# Fitting an antibody to a ferredoxin surface

How does one binder meet a surface that mixes oily side chains with charged ones? Nonpolar groups favor burial, while charges need water or a partner. That is the problem posed by this site on a 4Fe-4S ferredoxin from Methanobacteriaceae.

Target: MKCENVIRNVIETECEDYYLGMVDLSRVENSIIEKYGSLIDEYPRAISIGITLPYMIPDELSRTKKQPYDVTNCQLKSITSHLSRLIEQEGYQALAMPKARKMNDASDISFHEVVAHLADLGEIEKNLLVTPEVGSKVNWGTILTNAPI

Starting antibody Fv: VH: DVQLQESGPSLVKPSQTLSLTCSVTGDSITSDQYSWIRKFPGNRLEYMGFVSHDGDTFYNPSLKSRISITRDTSKNQYYLDLNSVTTEDTATYYCANDDTGYWGQGTLVTVSA VL: DIVLTQSPATLSVTPGNSVSLSCRASQSVKFFLHWYQQKSHESPRLLIKYADELESGIPSRFSGSGSGTDFTLSINSVETEDFGMYFCQQVFTNPYTFGGGTKLEIK

Predicted starting complex, target first:
Amino acid sequence: MKCENVIRNVIETECEDYYLGMVDLSRVENSIIEKYGSLIDEYPRAISIGITLPYMIPDELSRTKKQPYDVTNCQLKSITSHLSRLIEQEGYQALAMPKARKMNDASDISFHEVVAHLADLGEIEKNLLVTPEVGSKVNWGTILTNAPI
Amino acid sequence: DVQLQESGPSLVKPSQTLSLTCSVTGDSITSDQYSWIRKFPGNRLEYMGFVSHDGDTFYNPSLKSRISITRDTSKNQYYLDLNSVTTEDTATYYCANDDTGYWGQGTLVTVSA
Amino acid sequence: DIVLTQSPATLSVTPGNSVSLSCRASQSVKFFLHWYQQKSHESPRLLIKYADELESGIPSRFSGSGSGTDFTLSINSVETEDFGMYFCQQVFTNPYTFGGGTKLEIK
């Protein structure tokens, strides 16, 4: 798909290891997605982007996990900002969904993780989105759009 | 934790340039979006502009011709320059991290002849 | 620019009672609305992000609700430490803008 190649080129300027998926949310029955129903009426399709966290490592290095999450947040902000501009240049609308500053240690799964699941990027296990390659060590971001995907 | 500290002159004469420094500790200024916000007498807040994690800037159109925001990543500092000030620029100036919602203590700048 | 109108301008309350503060936007900001508290001689403190997300370290008596153009900050059982100014901020479109504030005062 021509649109997908453009998206991948943008992501690849920022990172090497990533997930990309797309999904139409207008036909989805999910309680977290339904919470945003009026927003999804305006922006029915989603681009899900996951940046792998650099470390799945023992506790002595785990004290730096906030820094890896913050770095990947920067990468996501750059990617989603750039993609939003490209979508708007094509005459559509885009909305980059906000990110949490820190790893969520609460029991609730995030909007971003639900979207990633719906885009077939992983499975929900015990309120975590788990990928085959790196488990739950992925920082997820979402762009909502009215662009055809 | 991120901490922000404003520094600079407390008194500036009309037509001069107001220059402030924000010193950031506890995080790199390349990790987040950092901004300048001012509070006028009477509790009105104005968002002046930002420098993003990658160095791009945005300036409030009301200030566009007068404002410049720059940074020095080696010192972990970013700066506000506001040209051609008038007494209407008298305010408390804050630097802030837009992502965490942490603000500096604020510095009162008075513009007076 | 998006204008945020806060009401009331001043709200007098006896500690222990509950209050609601209003912020109305001149056009939709979706859920991109933050709430700040500023006490005398202090920096603003973020209370609520994105309409309803309670910031870490903020007491659970604070809550936010709303979307689009109408937003509410609720304080359940006001404590004496809660008196001060409250500001809403939209972060949907640049330039970001603030409301005029609500002063929460005793009695």

Every structure and binding effect here is computed, not measured. HC and LC mark the antibody's heavy and light chains, each numbered sequentially; residues without either label belong to the target. Each variant is compared with the template, the best design so far.

## HC D32N/H53D

Q: In CDR-H1, HC Asp32 forms salt bridges with Lys77 and Arg101. In CDR-H2, HC His53 lies against Cys74 and Ser78, hydrogen-bonding to both. Does D32N/H53D outperform the template?

A: No, it is predicted to underperform badly, and no reliable complex emerges. Losing the salt bridges or the ring could be responsible.

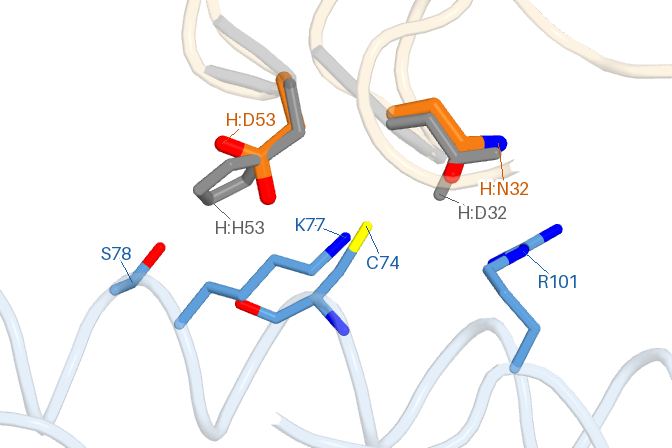
HC D32N/H53D on the template's pose near Cys74, Lys77, Ser78 and Arg101, with old side chains gray, new ones orange and target residues blue. Throughout, dashed lines are the polar contacts of just the one model drawn; the discussion ignores those that don't recur across predictions.

## HC D32N/D99S

Q: HC Asp99, in CDR-H3, shares Lys77 with HC Asp32. How does binding shift, if at all, with D32N/D99S?

A: Predicted binding shifts sharply downward, leaving the pose uncertain. Removing both carboxylates probably deprives Lys77 of a countercharge.

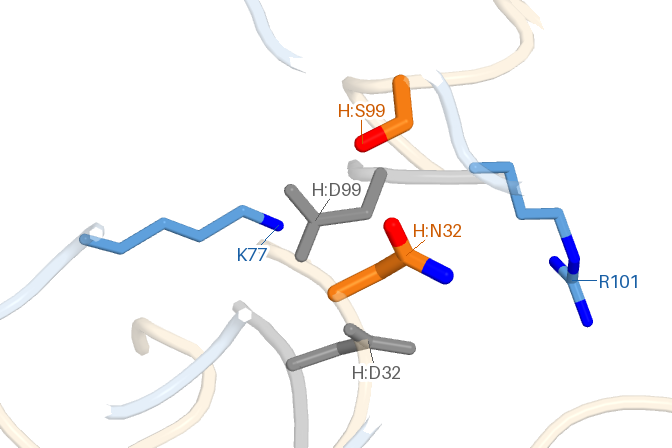
HC D32N/D99S beside Lys77 and Arg101.

## LC F32Y

Q: LC Phe32, in CDR-L1, rests on Leu95 and Pro98. True or false: F32Y strengthens binding.

A: False; modelled binding gets much weaker, with no dependable pose. The added hydroxyl may be hard to accommodate in this template.

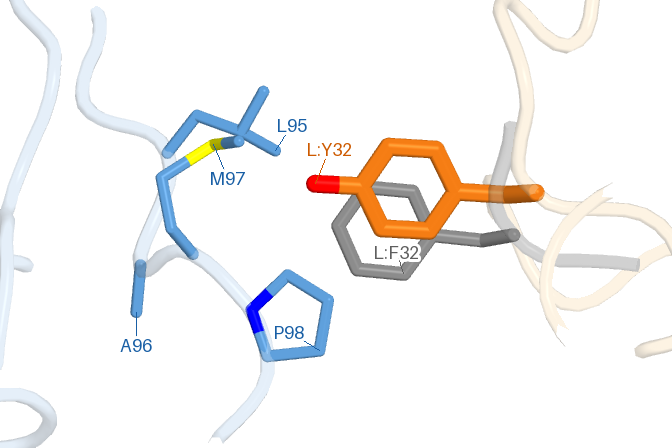
LC F32Y beside Leu95, Ala96, Met97 and Pro98.

## LC N94Q

Q: LC Asn94, in CDR-L3, makes no lasting contact with the target. Does N94Q weaken binding?

A: No, it is predicted to strengthen it, and this variant becomes the template. The glutamine also stays clear of the target, and HC Asp32 loses its bridge to Lys77, so the contacts do not explain the gain.

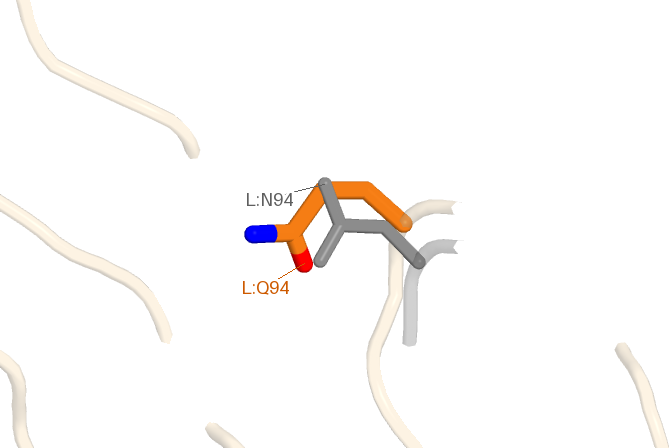
LC N94Q, with no target residue close enough to draw.

## HC H53F

Q: HC His53 now leans on Cys74. Does H53F reduce binding?

A: Yes, the prediction is a reduction. Phenylalanine meets Lys77 and Ser78 instead. HC Ser31 gains a backbone hydrogen bond to Lys77, HC Asp32 regains its bridge there, and HC Asp56 pairs with Arg85. Despite these additions, the smaller, polar histidine seems to suit the spot better.

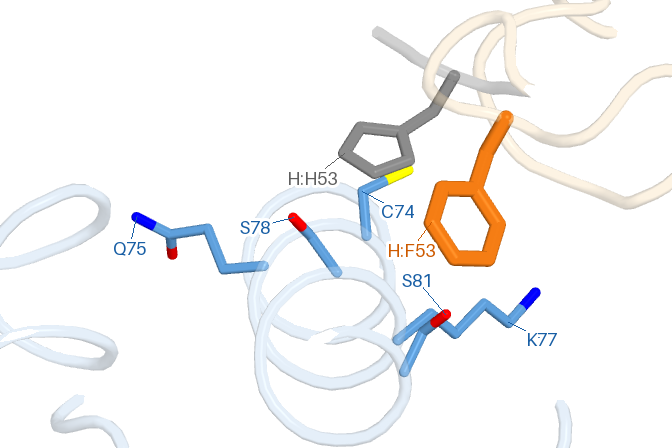
HC H53F near Cys74, Lys77 and Ser78.

## HC D99G/LC E55D

Q: HC Asp99 pairs with Lys77, and LC Glu55, in CDR-L2, with Arg101. Following D99G/E55D, how does the binder compare with the template?

A: It is expected to bind far worse, and its placement is unresolved. One acid disappears and the other shortens, so both salt bridges may suffer.

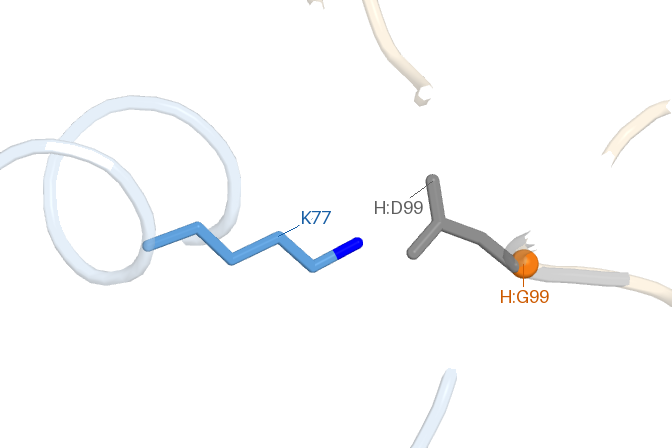
HC D99G on the template's pose beside Lys77.

## LC F31W

Q: LC Phe31, in CDR-L1, nestles against Leu39, Met97 and Pro98. Does F31W outperform the template?

A: No, its computed binding falls far short, without a trustworthy pose. Tryptophan's larger ring system probably overfills the space.

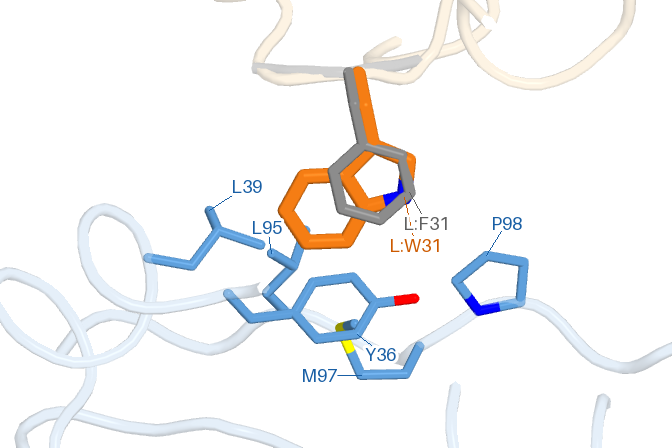
LC F31W on the template's pose among Tyr36, Leu39, Leu95, Met97 and Pro98.

## HC Y34W/LC E53D

Q: Neither HC Tyr34 in CDR-H1 nor LC Glu53 in CDR-L2 regularly touches the target. How does binding shift with Y34W/E53D?

A: It shifts upward in the prediction, and both mutations enter the template. Neither new residue engages the target, so the cause is unclear and neither can take sole credit.

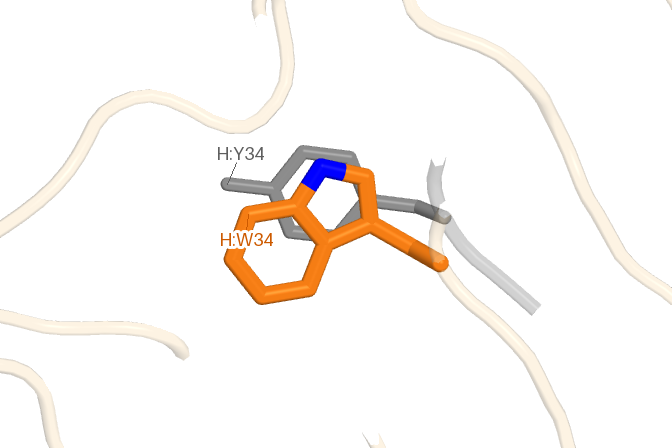
HC Y34W, with no target residue close enough to draw.

## LC K30L/F31I

Q: LC Lys30 lies along Leu39 and Tyr43 and forms a salt bridge with Glu42. LC Phe31 contacts Tyr36, Leu39, Met97 and Pro98. True or false: K30L/F31I strengthens binding.

A: False; predicted binding gets far weaker, and no clear pose forms. Leucine cannot pair with Glu42, and branched isoleucine may be a poor substitute for a flat ring.

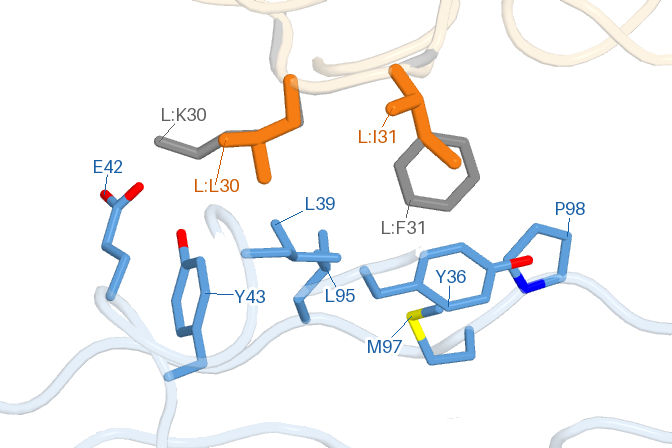
LC K30L/F31I on the template's pose near Tyr36, Leu39, Glu42, Tyr43, Met97 and Pro98.

## HC Q33F/LC F31L

Q: HC Gln33, in CDR-H1, grazes Lys77, while LC Phe31 fills its nonpolar patch. Does Q33F/F31L weaken binding?

A: Yes, greatly, by prediction. HC Phe33 settles against Lys77, but LC Leu31 keeps only Tyr36 and Leu39. Other heavy-chain contacts rearrange: HC His53 hydrogen-bonds to Glu14 instead of Ser78, and HC Asp54 approaches Glu14's like charge. Poorer coverage of the patch plausibly contributes.

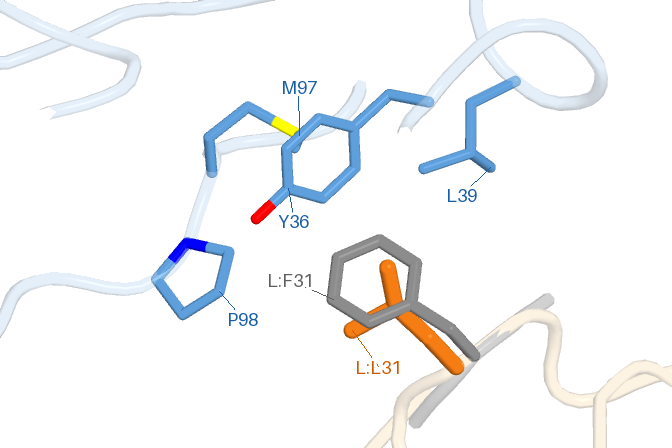
LC F31L among Tyr36, Leu39, Met97 and Pro98.

## HC D32A/D54L

Q: HC Asp32 now only brushes Cys74, and HC Asp54, in CDR-H2, brushes Ser78. Does D32A/D54L reduce binding?

A: No, modelled binding holds, and the template stays. Alanine skims Cys74, and leucine skims Glu14 and Ser78. Neither acid forms a salt bridge in this template, which may be why the pair is dispensable.

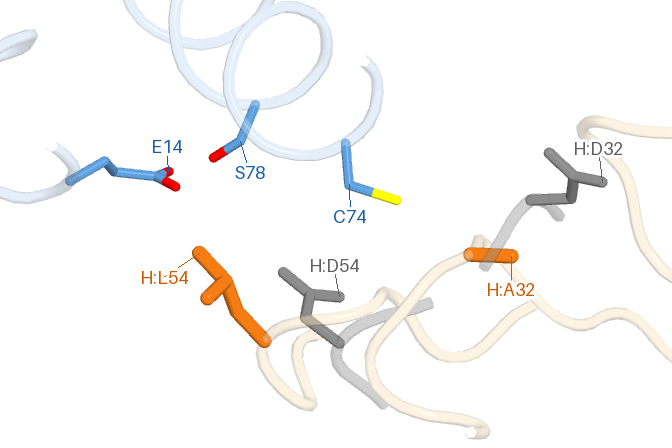
HC D32A/D54L near Glu14, Cys74 and Ser78.

## HC S31R/LC F31I

Q: HC Ser31, in CDR-H1, lightly touches Lys66 and Cys74; LC Phe31 still spans Tyr36, Leu39, Met97 and Pro98. Following S31R/F31I, how does the binder compare?

A: It is predicted to bind much worse, with no settled pose. Arginine could repel Lys66, though losing the aromatic ring might suffice.

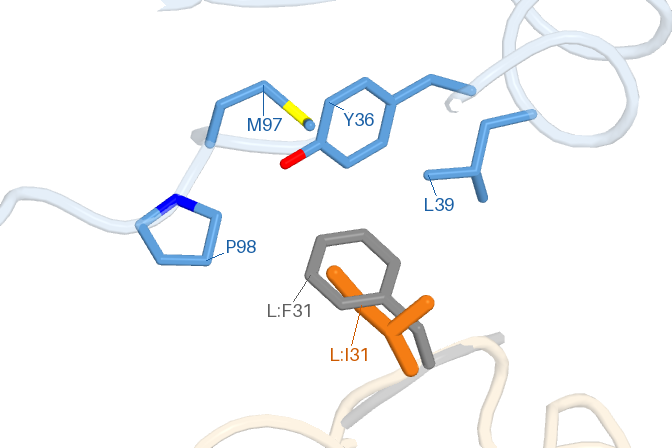
LC F31I among Tyr36, Leu39, Met97 and Pro98.

## HC S31L

Q: HC Ser31 offers Lys66 and Cys74 little surface. Does S31L outperform the template?

A: Yes, it does in the computation, and it becomes the template. Leucine presses against Asp70 and Cys74, while HC His53 gains contact with Lys77. The larger nonpolar side chain likely fills space that serine leaves open.

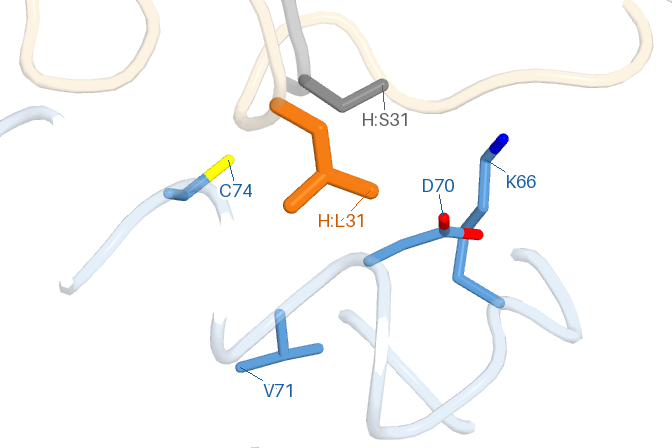
HC S31L near Lys66, Asp70, Val71 and Cys74.

## LC F31L/D53E

Q: LC Phe31 retains its patch, and LC Asp53 stands apart from the target. How does binding shift with F31L/D53E?

A: The expected shift is downward. Leucine holds only Tyr36, which the glutamate also grazes, and HC His53 leaves Lys77. Both variants with this leucine lose Met97 and Pro98, suggesting insufficient reach, though neither isolates it.

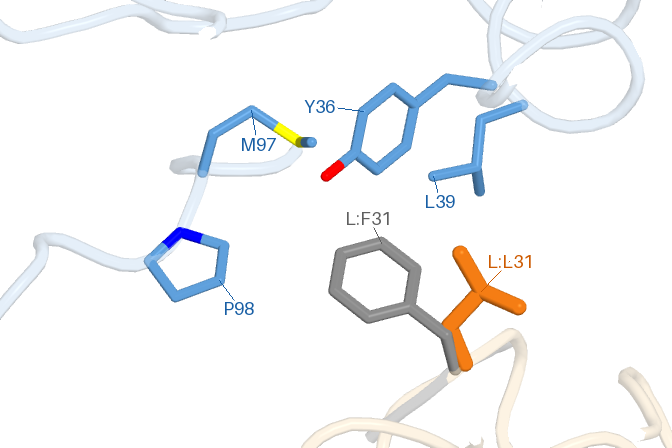
LC F31L beside Tyr36, Leu39, Met97 and Pro98.

## HC D27T/LC F32Y

Q: HC Asp27, in CDR-H1, has no stable target partner here, and LC Phe32 sits on Leu95 and Pro98. True or false: D27T/F32Y strengthens binding.

A: False; predicted binding is essentially unchanged, so the template stays. Threonine finds no partner either. Tyrosine keeps Leu95, loses Pro98 and hydrogen-bonds to the Ala96 backbone, perhaps an even trade. Given its poor showing earlier, its effect seems to depend on the surrounding sequence.

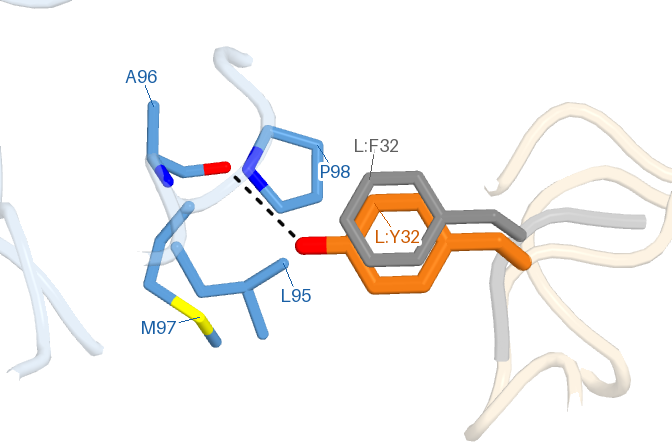
LC F32Y near Leu95, Ala96, Met97 and Pro98.

## LC K49Y/D53Q

Q: LC Lys49, a framework residue, holds its positive charge near Arg101, while LC Asp53 remains out of contact. Does K49Y/D53Q weaken binding?

A: No, it is predicted to strengthen it, and both mutations are kept. Tyrosine lies against Arg101 and glutamine brushes Lys35. HC Leu31 trades Asp70 for Leu61, and HC Asp32 pairs with Lys66. Replacing repulsion with an aromatic contact is a plausible reason, but the mutations are not separated.

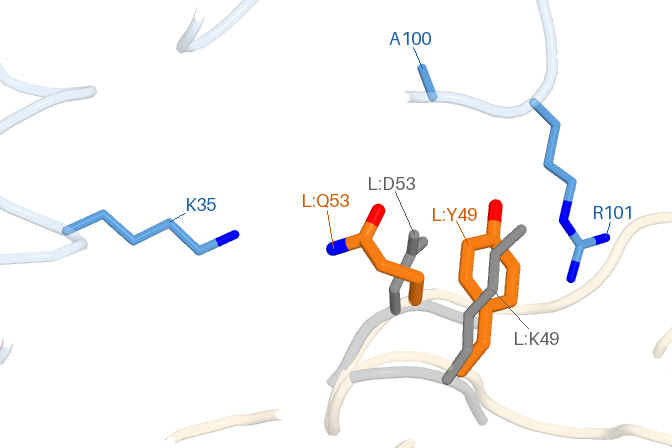
LC K49Y/D53Q near Lys35, Ala100 and Arg101.

## What this target wants

The best design carries HC S31L/Y34W and LC K49Y/E53Q/N94Q. It has a confidently modelled interface and is predicted to bind far better than the starting antibody.

Final sequence: VH: DVQLQESGPSLVKPSQTLSLTCSVTGDSITLDQWSWIRKFPGNRLEYMGFVSHDGDTFYNPSLKSRISITRDTSKNQYYLDLNSVTTEDTATYYCANDDTGYWGQGTLVTVSA VL: DIVLTQSPATLSVTPGNSVSLSCRASQSVKFFLHWYQQKSHESPRLLIYYADQLESGIPSRFSGSGSGTDFTLSINSVETEDFGMYFCQQVFTQPYTFGGGTKLEIK

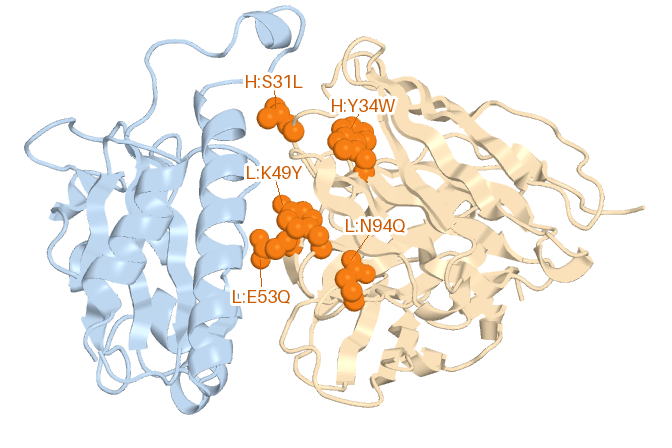
The final complex, with the target pale blue, the binder pale orange and side chains that differ from the start as orange spheres.

On the nonpolar patch, the predictions favor LC Phe31 across Tyr36, Leu39, Met97 and Pro98, with LC Phe32 and LC Tyr50 adding rings around Pro98. LC Lys30 suits the edge, offering a carbon chain to Leu39 and Tyr43 and a charge to Glu42. Near Cys74, they favor nonpolar HC Leu31 and polar HC His53.

Among the basic residues, they favor keeping HC Asp99 for Lys77 and LC Glu55 for Arg101, with neutral, aromatic LC Tyr49 alongside. HC Asp27 and HC Asp32 pair with Lys66 in the final model, though each proves replaceable in an earlier template. HC Trp34 and LC Gln94 come from favored variants whose gains remain unexplained.

The predictions argue against bulkier or aliphatic replacements for LC Phe31, phenylalanine in place of HC His53, stripping the acids that face Lys77, and probably positive charge beside Arg101.